Biochemist: A tryptophan, with a histidine beside it, marks the site on our target, a cyclic nucleotide-binding domain-containing protein from Chloroflexota. The binder is a nanobody.

The target sequence is: MIDSIFPLRESELFSGLSSGDLSSIANMCVDSRVGEGAMLFAQGHNAAWLYIVTDGLIALQTSMRAPHAGQPRSTTVALCGRGEIVGWSAMMEPFRYVLSASAWHDCRLIAIDASLLRRSLDSNPLIGFVVMQSLFQVMSRRAHQVTEALVKERQATAARMRTNTDW

The starting nanobody is: EVQLQASGGGLVQPGGSLRLSCAASGITISGLYMSWYRQAPGKQREVVATISNNDFKYYQDSVEGRFTISRDMAKNTVYLQMNSLKPEDTAVYFCNAVSQSGGFSEYWGQGTQVTVSS

Predicted complex (target, then binder):
């Protein structure tokens, strides 16, 4: 589907794989675009695609509960640029996106069919191990970023509650 | 206190050039995403160019090939070199910085006016 393996080799997920293995993964991939401000995928939705950013910036966002109205708020937890992965949720049960993704800039991406990728990694344990180690690093980084966003939001909420009670 | 001070705007003829500067204080620009936005009268603010934390550069299609974003770590300053200016580039230009260290933080500078008119 895609013409070049270089974006795959450049990515944080597939570096170190052979050209033959990268060509096999390329067959599971399609080019994708998302315009500035548009949503690539929504938190809670079915996660069928894993993405590599090839140009532009993606904002990862999560909904957080508003302290006084119960209304959710969207909070940006990270920007992802060239070579970075978004949508790791497509690789792990329950296959639902844990964050929303939207374009901070106009973006070009490679979309990877996650069910095909999972089957390919299952059938080739050596490649599967390497790719899953890289995926774990991505997941770890995302968990830290979400944790930092939660801590920051709790601190901001506490400051607003103190201001309201000090009348 | 983090501050971004944008400067370098002015009036210029079509085809001319300007260089915008965004000097940061209270934060080191190393490791930040730095962007230039612009807002023309009656229009929404739009991103023009971004330099990533590892120096990848992104441009709006309408300015690619004409504008160049760069940074100088020693001066803690980001630049936008604007060449071949057109009347449609007329806008207030804003500097933006994003830090991902210790949680996501976004900072804005005050705008600088760019006017391209004959």
């Amino acid at each position: 589907m895609i013409d070049s393996i270089f974006p795959l080799r450049e990515s944080e997920l597939f570096s170190g794989l052979s050209s033959g293995d990268l060509s096999s993964i390329a067959n599971m991939c399609v080019d994708s675009r998302v315009g500035e401000g548009a949503m690539l995928f929504a938190q809670g939705h079915n996660a069928a695609w894993l993405y590599i950013v090839t140009d532009g910036l993606i904002a990862l966002q999560t909904s957080m509960r508003a302290p006084h109205a119960g209304q959710p708020r969207s909070t940006t937890v990270a920007l992802c640029g060239r070579g970075e992965i978004v949508g790791w949720s497509a690789m792990m049960e329950p296959f639902r996106y844990v964050l929303s993704a939207s374009a901070w800039h106009d973006c070009r991406l490679i979309a990877i069919d996650a069910s095909l990728l999972r089957r390919s990694l299952d059938s080739n344990p050596l490649i599967g191990f390497v790719v899953m180690q890289s995926l774990f690093q991505v997941m770890s980084r995302r968990a830290h970023q979400v944790t930092e966003a939660l801590v920051k939001e709790r601190q901001a909420t506490a400051a607003r509650m103190r201001t309201n009670t000090d009348w | 206190e983090v501050q971004l001070q944008a400067s370098g705007g002015g009036l210029v003829q079509p085809g001319g050039s300007l260089r915008l500067s965004c000097a940061a204080s209270g934060i080191t620009i190393s490791g930040l995403y730095m962007s230039w936005y612009r807002q023309a009268p009656g229009k929404q603010r739009e991103v023009v160019a971004t330099i990533s934390n590892n120096d990848f550069k992104y441009y709006q299609d309408s300015v690619e090939g004409r504008f160049t974003i760069s940074r100088d770590m020693a001066k803690n300053t980001v630049y936008l070199q604007m060449n071949s200016l057109k009347p449609e580039d007329t806008a207030v230009y804003f500097c933006n910085a994003v830090s991902q260290s210790g949680g996501f933080s976004e900072y804005w500078g005050q705008g600088t006016q760019v006017t391209v008119s004959s």

Numbering runs sequentially along each chain, without an antibody scheme. What is our evidence?

Structural biologist: Every structure and every effect on binding here is computed, and none is measured. The nanobody is modelled against the target's Trp104 and His105 loop, its Leu57 loop, a strand carrying Leu79, and a helix bearing Glu148 and Lys152. Each mutant is built on the best design so far and compared with it.

Biochemist: We begin in the nanobody's CDR2 with p.Ser52Thr, p.Asn54Asp and p.Tyr59Phe. None of the old residues touches the target consistently. What happens?

Structural biologist: The combination is predicted to strengthen binding, so all three carry forward. Phe59 only grazes target His105, the other two make no lasting contact, and CDR3 loses contacts with target Ala78 and Lys152. The contacts don't explain the gain, and no single mutation can claim it.

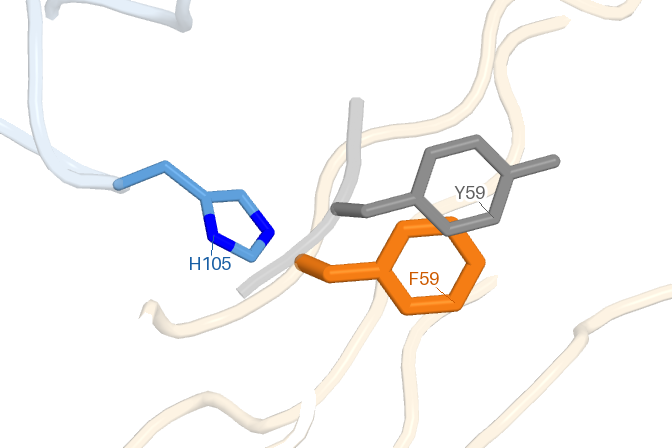
The nanobody's p.Tyr59Phe near target His105, with the old side chain gray, the new one orange and target residues blue. Each close-up shows one of several predicted models, with close polar atoms joined by dashes; the text goes by what most predictions agree on, which may be fewer bonds.

Biochemist: In CDR3, the nanobody's Phe104 rests against target Thr76, Val77 and Leu79. What about p.Phe104Met?

Structural biologist: The predicted effect is strongly negative, with no reliable bound arrangement. Methionine is hydrophobic too, but a flexible chain probably cannot replace a flat ring against this strand.

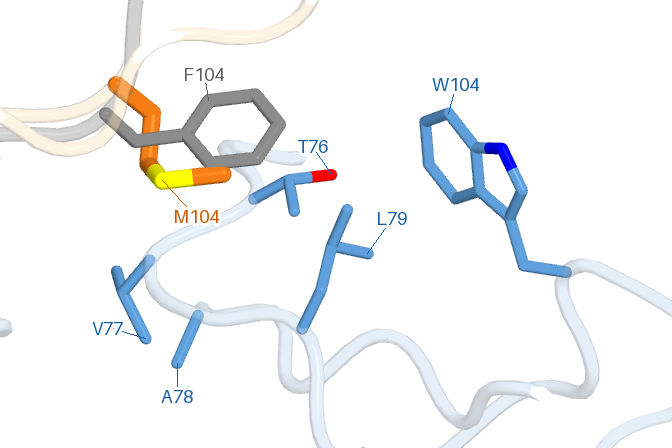
The p.Phe104Met mutation beside target Thr76, Val77, Ala78, Leu79 and Trp104.

Biochemist: The nanobody's Tyr58, in CDR2, lies against target Gly56, Leu57 and His105. How does p.Tyr58Thr fare?

Structural biologist: It is a much poorer predicted binder, and its placement becomes uncertain. Threonine keeps a hydroxyl but is probably too short to span the two target loops.

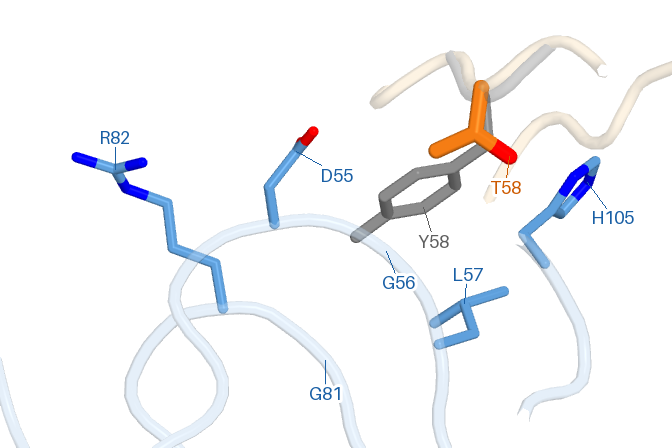
The p.Tyr58Thr mutant laid onto the earlier design's pose, near target Gly56, Leu57 and His105.

Biochemist: Gly103 in CDR3 makes a backbone hydrogen bond to target Glu148. And with p.Gly103Glu?

Structural biologist: That is predicted to weaken binding sharply, leaving no trustworthy pose. A carboxylate might be repelled by Glu148, or the loop may need glycine's small size and backbone freedom.

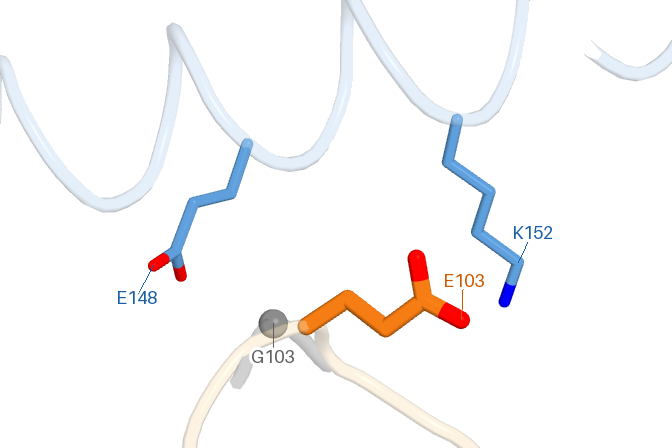
The p.Gly103Glu mutation near target Glu148 and Lys152.

Biochemist: Asn96, also in CDR3, just brushes target Trp104. What does p.Asn96Asp do?

Structural biologist: Predicted binding is essentially unchanged, and we keep asparagine. Aspartate makes the same glancing contact, suggesting that a similarly shaped side chain is tolerated here despite its charge.

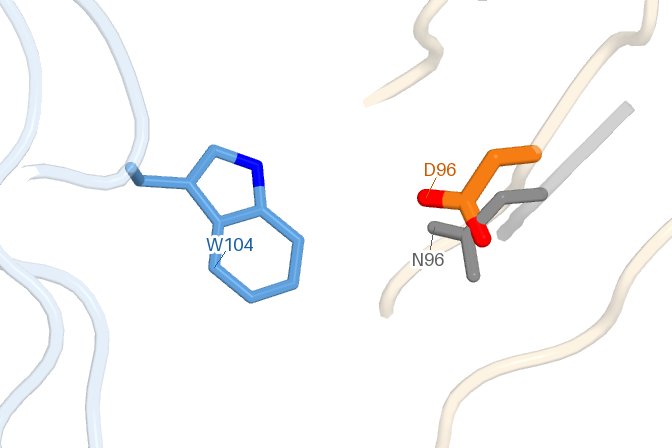
The p.Asn96Asp mutation beside target Trp104.

Biochemist: Ser35 in CDR1 also has only slight contact with target Trp104. How about p.Ser35Lys?

Structural biologist: The mutant is far inferior by the score and has no dependable pose. Lysine would probably push a charge into a largely nonpolar space near target Trp104 and Leu79.

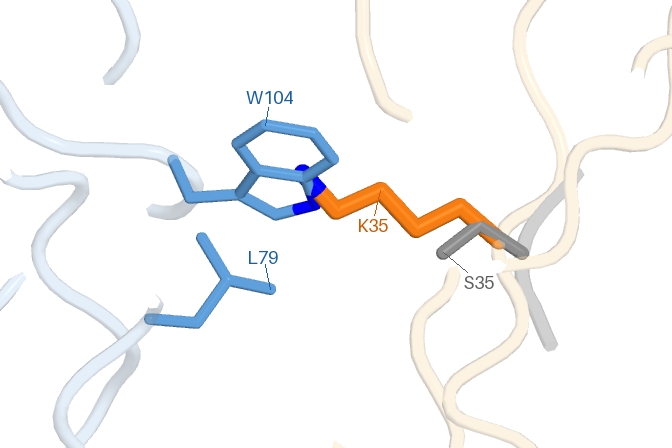
The p.Ser35Lys mutant laid onto the earlier design's pose, near target Leu79 and Trp104.

Biochemist: Ser105 in the nanobody's CDR3 hydrogen-bonds to target Lys152. What follows from p.Ser105Thr?

Structural biologist: The predicted effect is positive, making this the best design so far. Threonine preserves the hydrogen bond and also presses against Lys152. Its extra methyl group plausibly adds packing while the hydroxyl goes on serving the lysine.

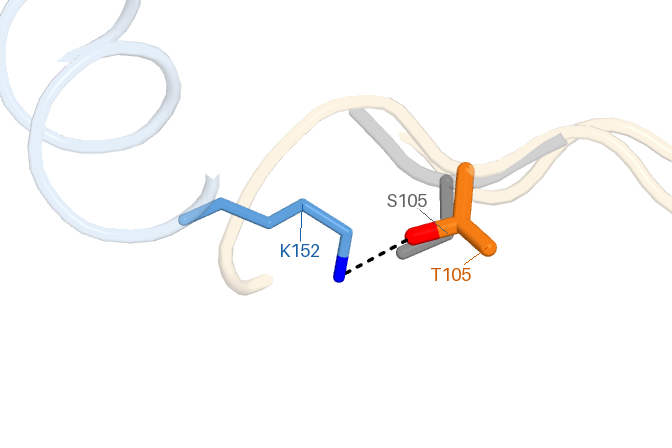
The p.Ser105Thr mutation beside target Lys152.

Biochemist: In that design, the nanobody's Phe104 touches target Thr76, Val77, Leu79 and Trp104. What about p.Phe104Tyr?

Structural biologist: This is a better predicted binder, and tyrosine stays. The ring keeps its strand contacts and adds target Ala78, while leaving Trp104. Elsewhere, nanobody Val98 gains packing on target Leu79, and Val47 loses a backbone hydrogen bond to target Glu36. Given the methionine result, I infer that a ring suits this strand and tyrosine seats a little differently; the hydroxyl has no evident partner.

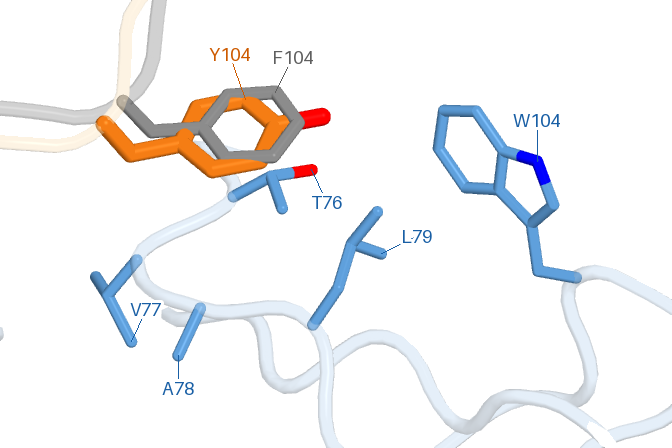
The p.Phe104Tyr mutation beside target Thr76, Val77, Ala78, Leu79 and Trp104.

Biochemist: Now p.Tyr33Val, p.Gln100Arg and p.Thr105Leu together. Tyr33 in CDR1 covers target Leu57 and Leu79. Gln100 in CDR3 touches Leu79 and hydrogen-bonds to its backbone, while Thr105 bonds to target Lys152.

Structural biologist: Together they are predicted to weaken binding greatly. Arg100 forms a salt bridge with target Glu84, but the backbone bond is gone. Val33 reaches only Leu79, Leu105 touches Lys152 without a hydrogen bond, and nanobody Tyr104 leaves Leu79. The salt bridge apparently cannot repay these losses, though the blame cannot be divided.

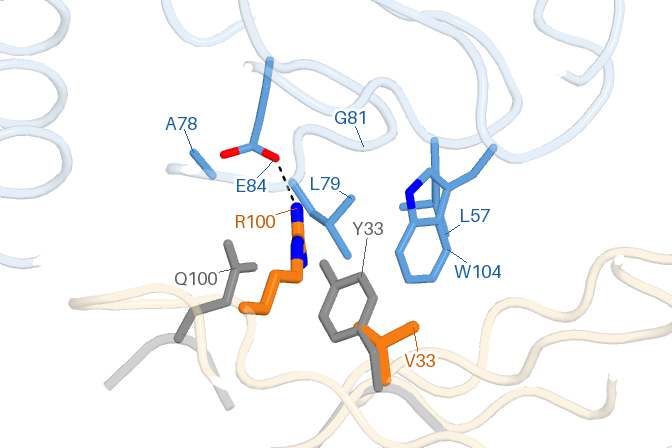
The p.Gln100Arg and p.Tyr33Val mutations near target Leu57, Leu79 and Glu84.

Biochemist: Take p.Gln100His alone, replacing the glutamine that lies on target Leu79 and bonds to its backbone.

Structural biologist: By the score, it is far inferior. Yet histidine keeps both interactions and adds contact with target Ala78, so the contacts don't account for the drop.

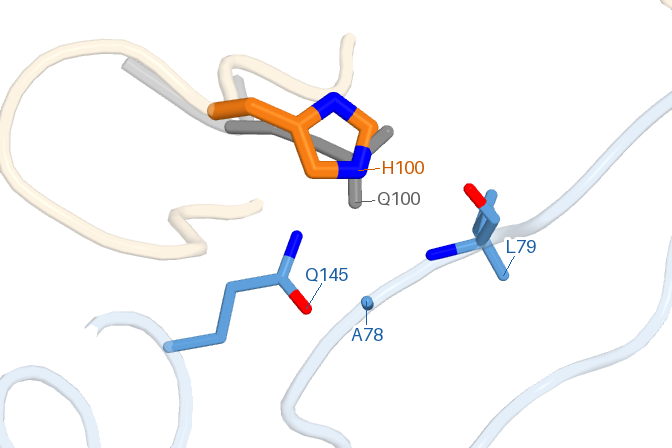
The p.Gln100His mutation near target Ala78, Leu79 and Gln145.

Biochemist: What of p.Tyr33Trp, p.Phe56Asn and p.Phe59Leu? Tyr33 sits on target Leu57 and Leu79, Phe56 in CDR2 leans on target Arg82, and Phe59 skims target His105.

Structural biologist: The result is a much poorer predicted binder. Trp33 and Leu59 retain the old contacts, but Asn56 lets go of Arg82. Nanobody Glu46 comes near the like-charged target Glu36, although nanobody Tyr104 gains a backbone hydrogen bond to target Lys152. Losing a ring against arginine and crowding two acids could both hurt, but neither is isolated.

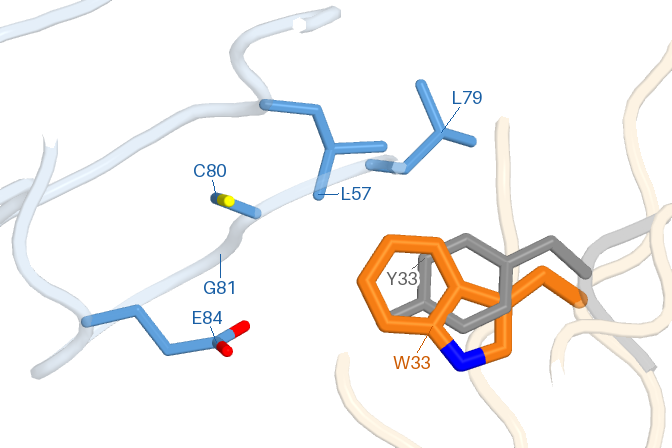
The p.Tyr33Trp mutation near target Leu57, Leu79 and Glu84.

Biochemist: Here is p.Tyr58Thr on the updated design, where the tyrosine touches target Asp55, Gly56, Leu57 and His105. How does it do in this setting?

Structural biologist: Again the predicted effect is strongly negative, without a credible pose. The CDR3 changes evidently don't compensate for removing this ring.

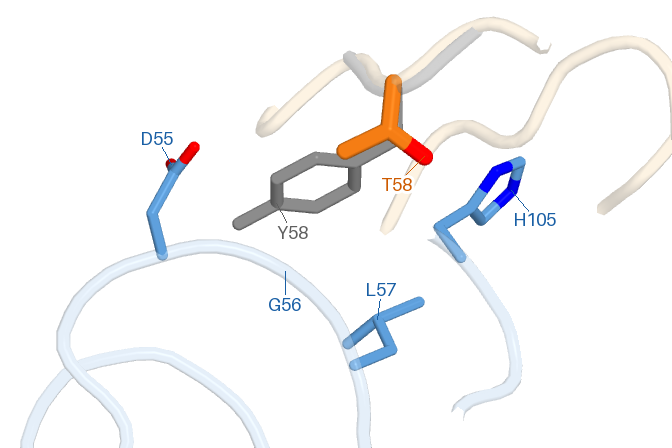
The p.Tyr58Thr mutant laid onto the earlier design's pose, near target Asp55, Gly56, Leu57 and His105.

Biochemist: And p.Ser35Thr, at the serine that grazes target Trp104?

Structural biologist: It is predicted to weaken binding, though less severely than lysine. Threonine still only grazes Trp104, and nanobody Val47 loses contact with target Glu36. Perhaps branching next to the backbone adds awkward bulk without useful reach.

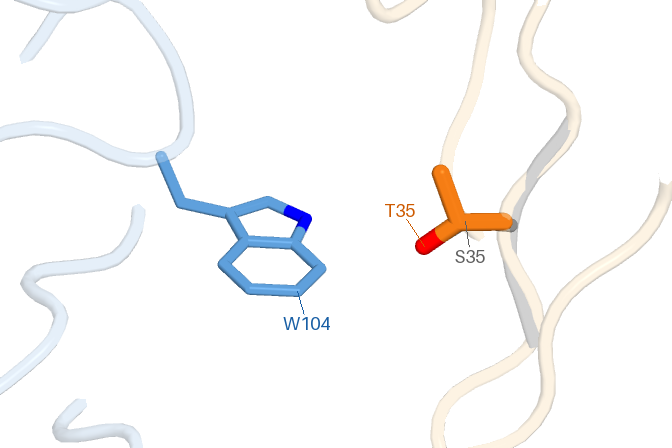
The p.Ser35Thr mutation beside target Trp104.

Biochemist: Consider p.Tyr33Leu, p.Thr52Leu and p.Phe59Trp. Tyr33 contacts target Leu57 and Leu79, Thr52 now touches Leu57 too, and Phe59 brushes target His105.

Structural biologist: This mutant is far inferior by the score, and the prediction cannot place it with confidence. Reshaping two neighbors of Leu57 may spoil the fit, but any of the mutations could be responsible.

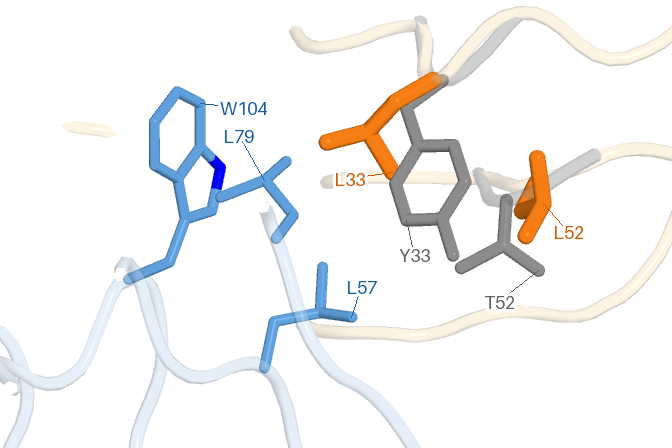
The p.Tyr33Leu and p.Thr52Leu mutations laid onto the earlier design's pose, near target Leu57, Leu79 and Trp104.

Biochemist: What happens with p.Tyr58His, replacing the tyrosine against target Asp55, Gly56, Leu57 and His105?

Structural biologist: The predicted effect is heavily negative. Histidine hydrogen-bonds to Asp55 and keeps Gly56 and His105, but loses Leu57; nanobody Gln100 picks up target Ala78. Like threonine, the smaller, more polar ring probably fills this space less well than tyrosine.

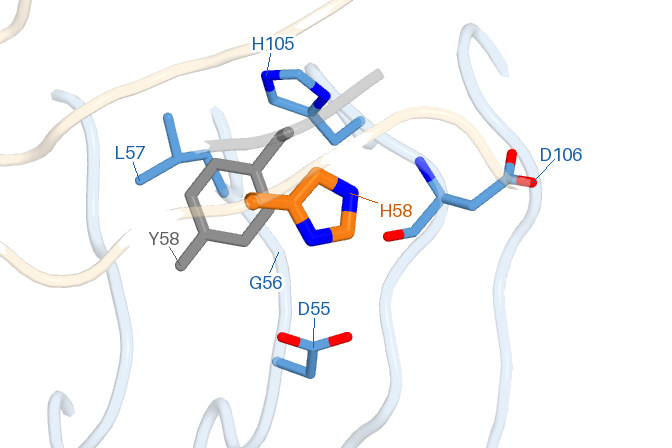
The p.Tyr58His mutation near target Asp55, Gly56, Leu57 and His105.

Biochemist: Val98 in CDR3 nestles against target Leu79 and Trp104. What does p.Val98Phe give?

Structural biologist: A far poorer predicted binder, with no convincing bound position. The space that accommodates valine is probably too tight for a phenyl ring.

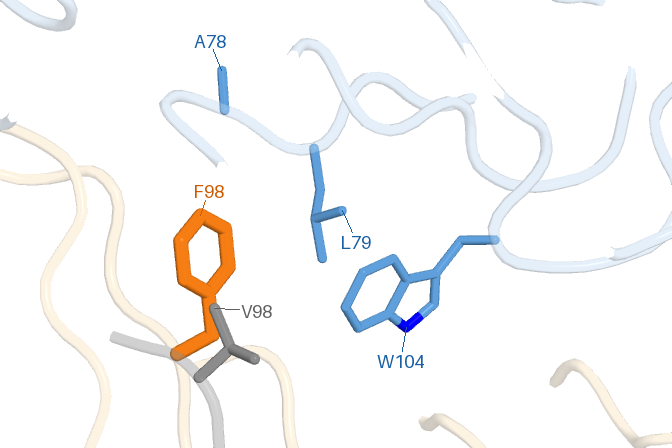
The p.Val98Phe mutation near target Ala78, Leu79 and Trp104.

Biochemist: How about p.Gly103Arg, at the glycine whose backbone bonds to target Glu148?

Structural biologist: It is predicted to weaken binding substantially. Arginine lies against Glu148 and hydrogen-bonds to target Gln155, but the backbone bond disappears. Nanobody Tyr104 loses target Leu79, Thr105 loses its bond to target Lys152, and Val47 leaves target Glu36. Since both charges fare badly, a large side chain here probably disturbs the loop.

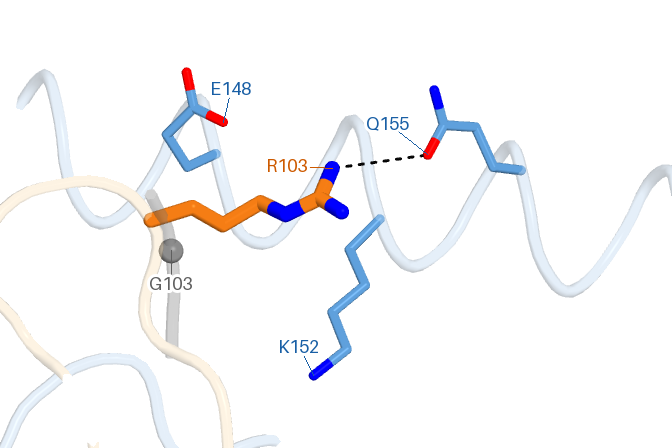
The p.Gly103Arg mutation near target Glu148, Lys152 and Gln155.

Biochemist: And p.Ser35Leu, replacing the serine that lightly touches target Trp104?

Structural biologist: This mutant is superior by the score, so leucine is kept. It reaches target Leu79. Nanobody Tyr37 gains a hydrogen bond to target Trp104, and Tyr58 gains bonds to target Asp55 and the Gly56 backbone. In exchange, Tyr58 leaves target Leu57, Val47 leaves target Glu36, and Gly103 loses its bond to target Glu148. Leucine probably supplies the reach that threonine lacks without lysine's charge.

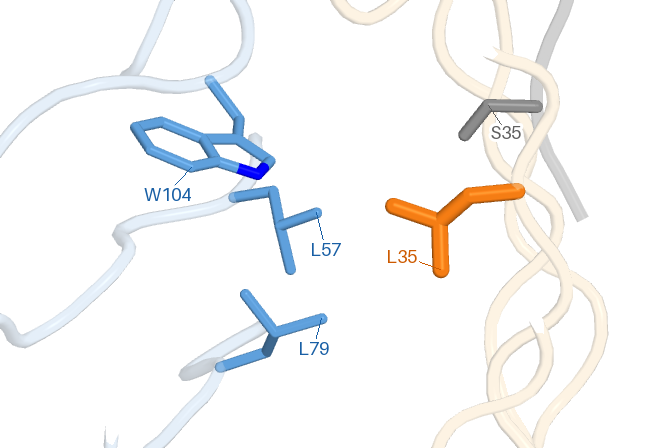
The p.Ser35Leu mutation near target Leu57, Leu79 and Trp104.

Biochemist: Which design is best overall?

Structural biologist: That one, carrying p.Ser35Leu, p.Ser52Thr, p.Asn54Asp, p.Tyr59Phe, p.Phe104Tyr and p.Ser105Thr. It is a far better predicted binder than the starting nanobody, with a confidently modelled interface.

Its sequence is: EVQLQASGGGLVQPGGSLRLSCAASGITISGLYMLWYRQAPGKQREVVATITNDDFKYFQDSVEGRFTISRDMAKNTVYLQMNSLKPEDTAVYFCNAVSQSGGYTEYWGQGTQVTVSS

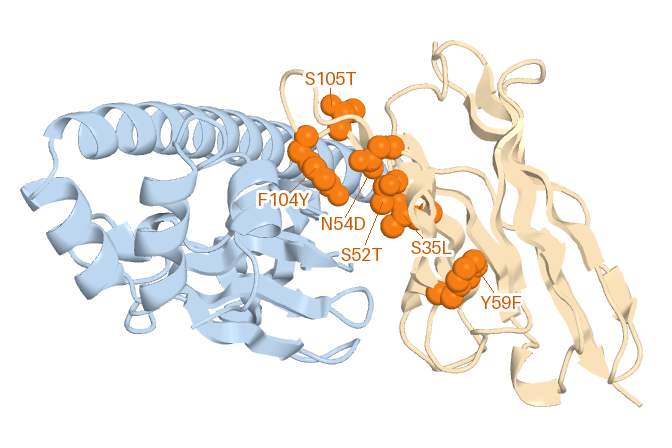
The whole final complex, with the target pale blue, the nanobody pale orange and side chains that differ from the start as orange spheres.

Biochemist: So what does this target want from a binder?

Structural biologist: The predictions favor well-fitted packing around target Leu79, supplied by nanobody Tyr33, Leu35, Val98 and Gln100, with the glutamine also bonding to the strand's backbone. They favor tyrosine at nanobody position 104, along target Thr76 to Ala78, and at position 58, against target Asp55, Gly56 and His105. Nanobody Tyr37 and Thr50 provide hydrogen bonds to target Trp104 and His105, and Phe56 rests on target Arg82, though none of these is tested alone. Near the target helix, glycine is preferred at nanobody position 103 and threonine at 105.

They disfavor shrinking the nanobody's ring at 58, replacing the one at 104 with a flexible chain, adding bulk at 98 or 103, putting lysine or threonine at 35, and swapping glutamine for histidine at 100. A new salt bridge or hydrogen bond does not ensure stronger predicted binding, especially when it comes at the expense of the surrounding fit.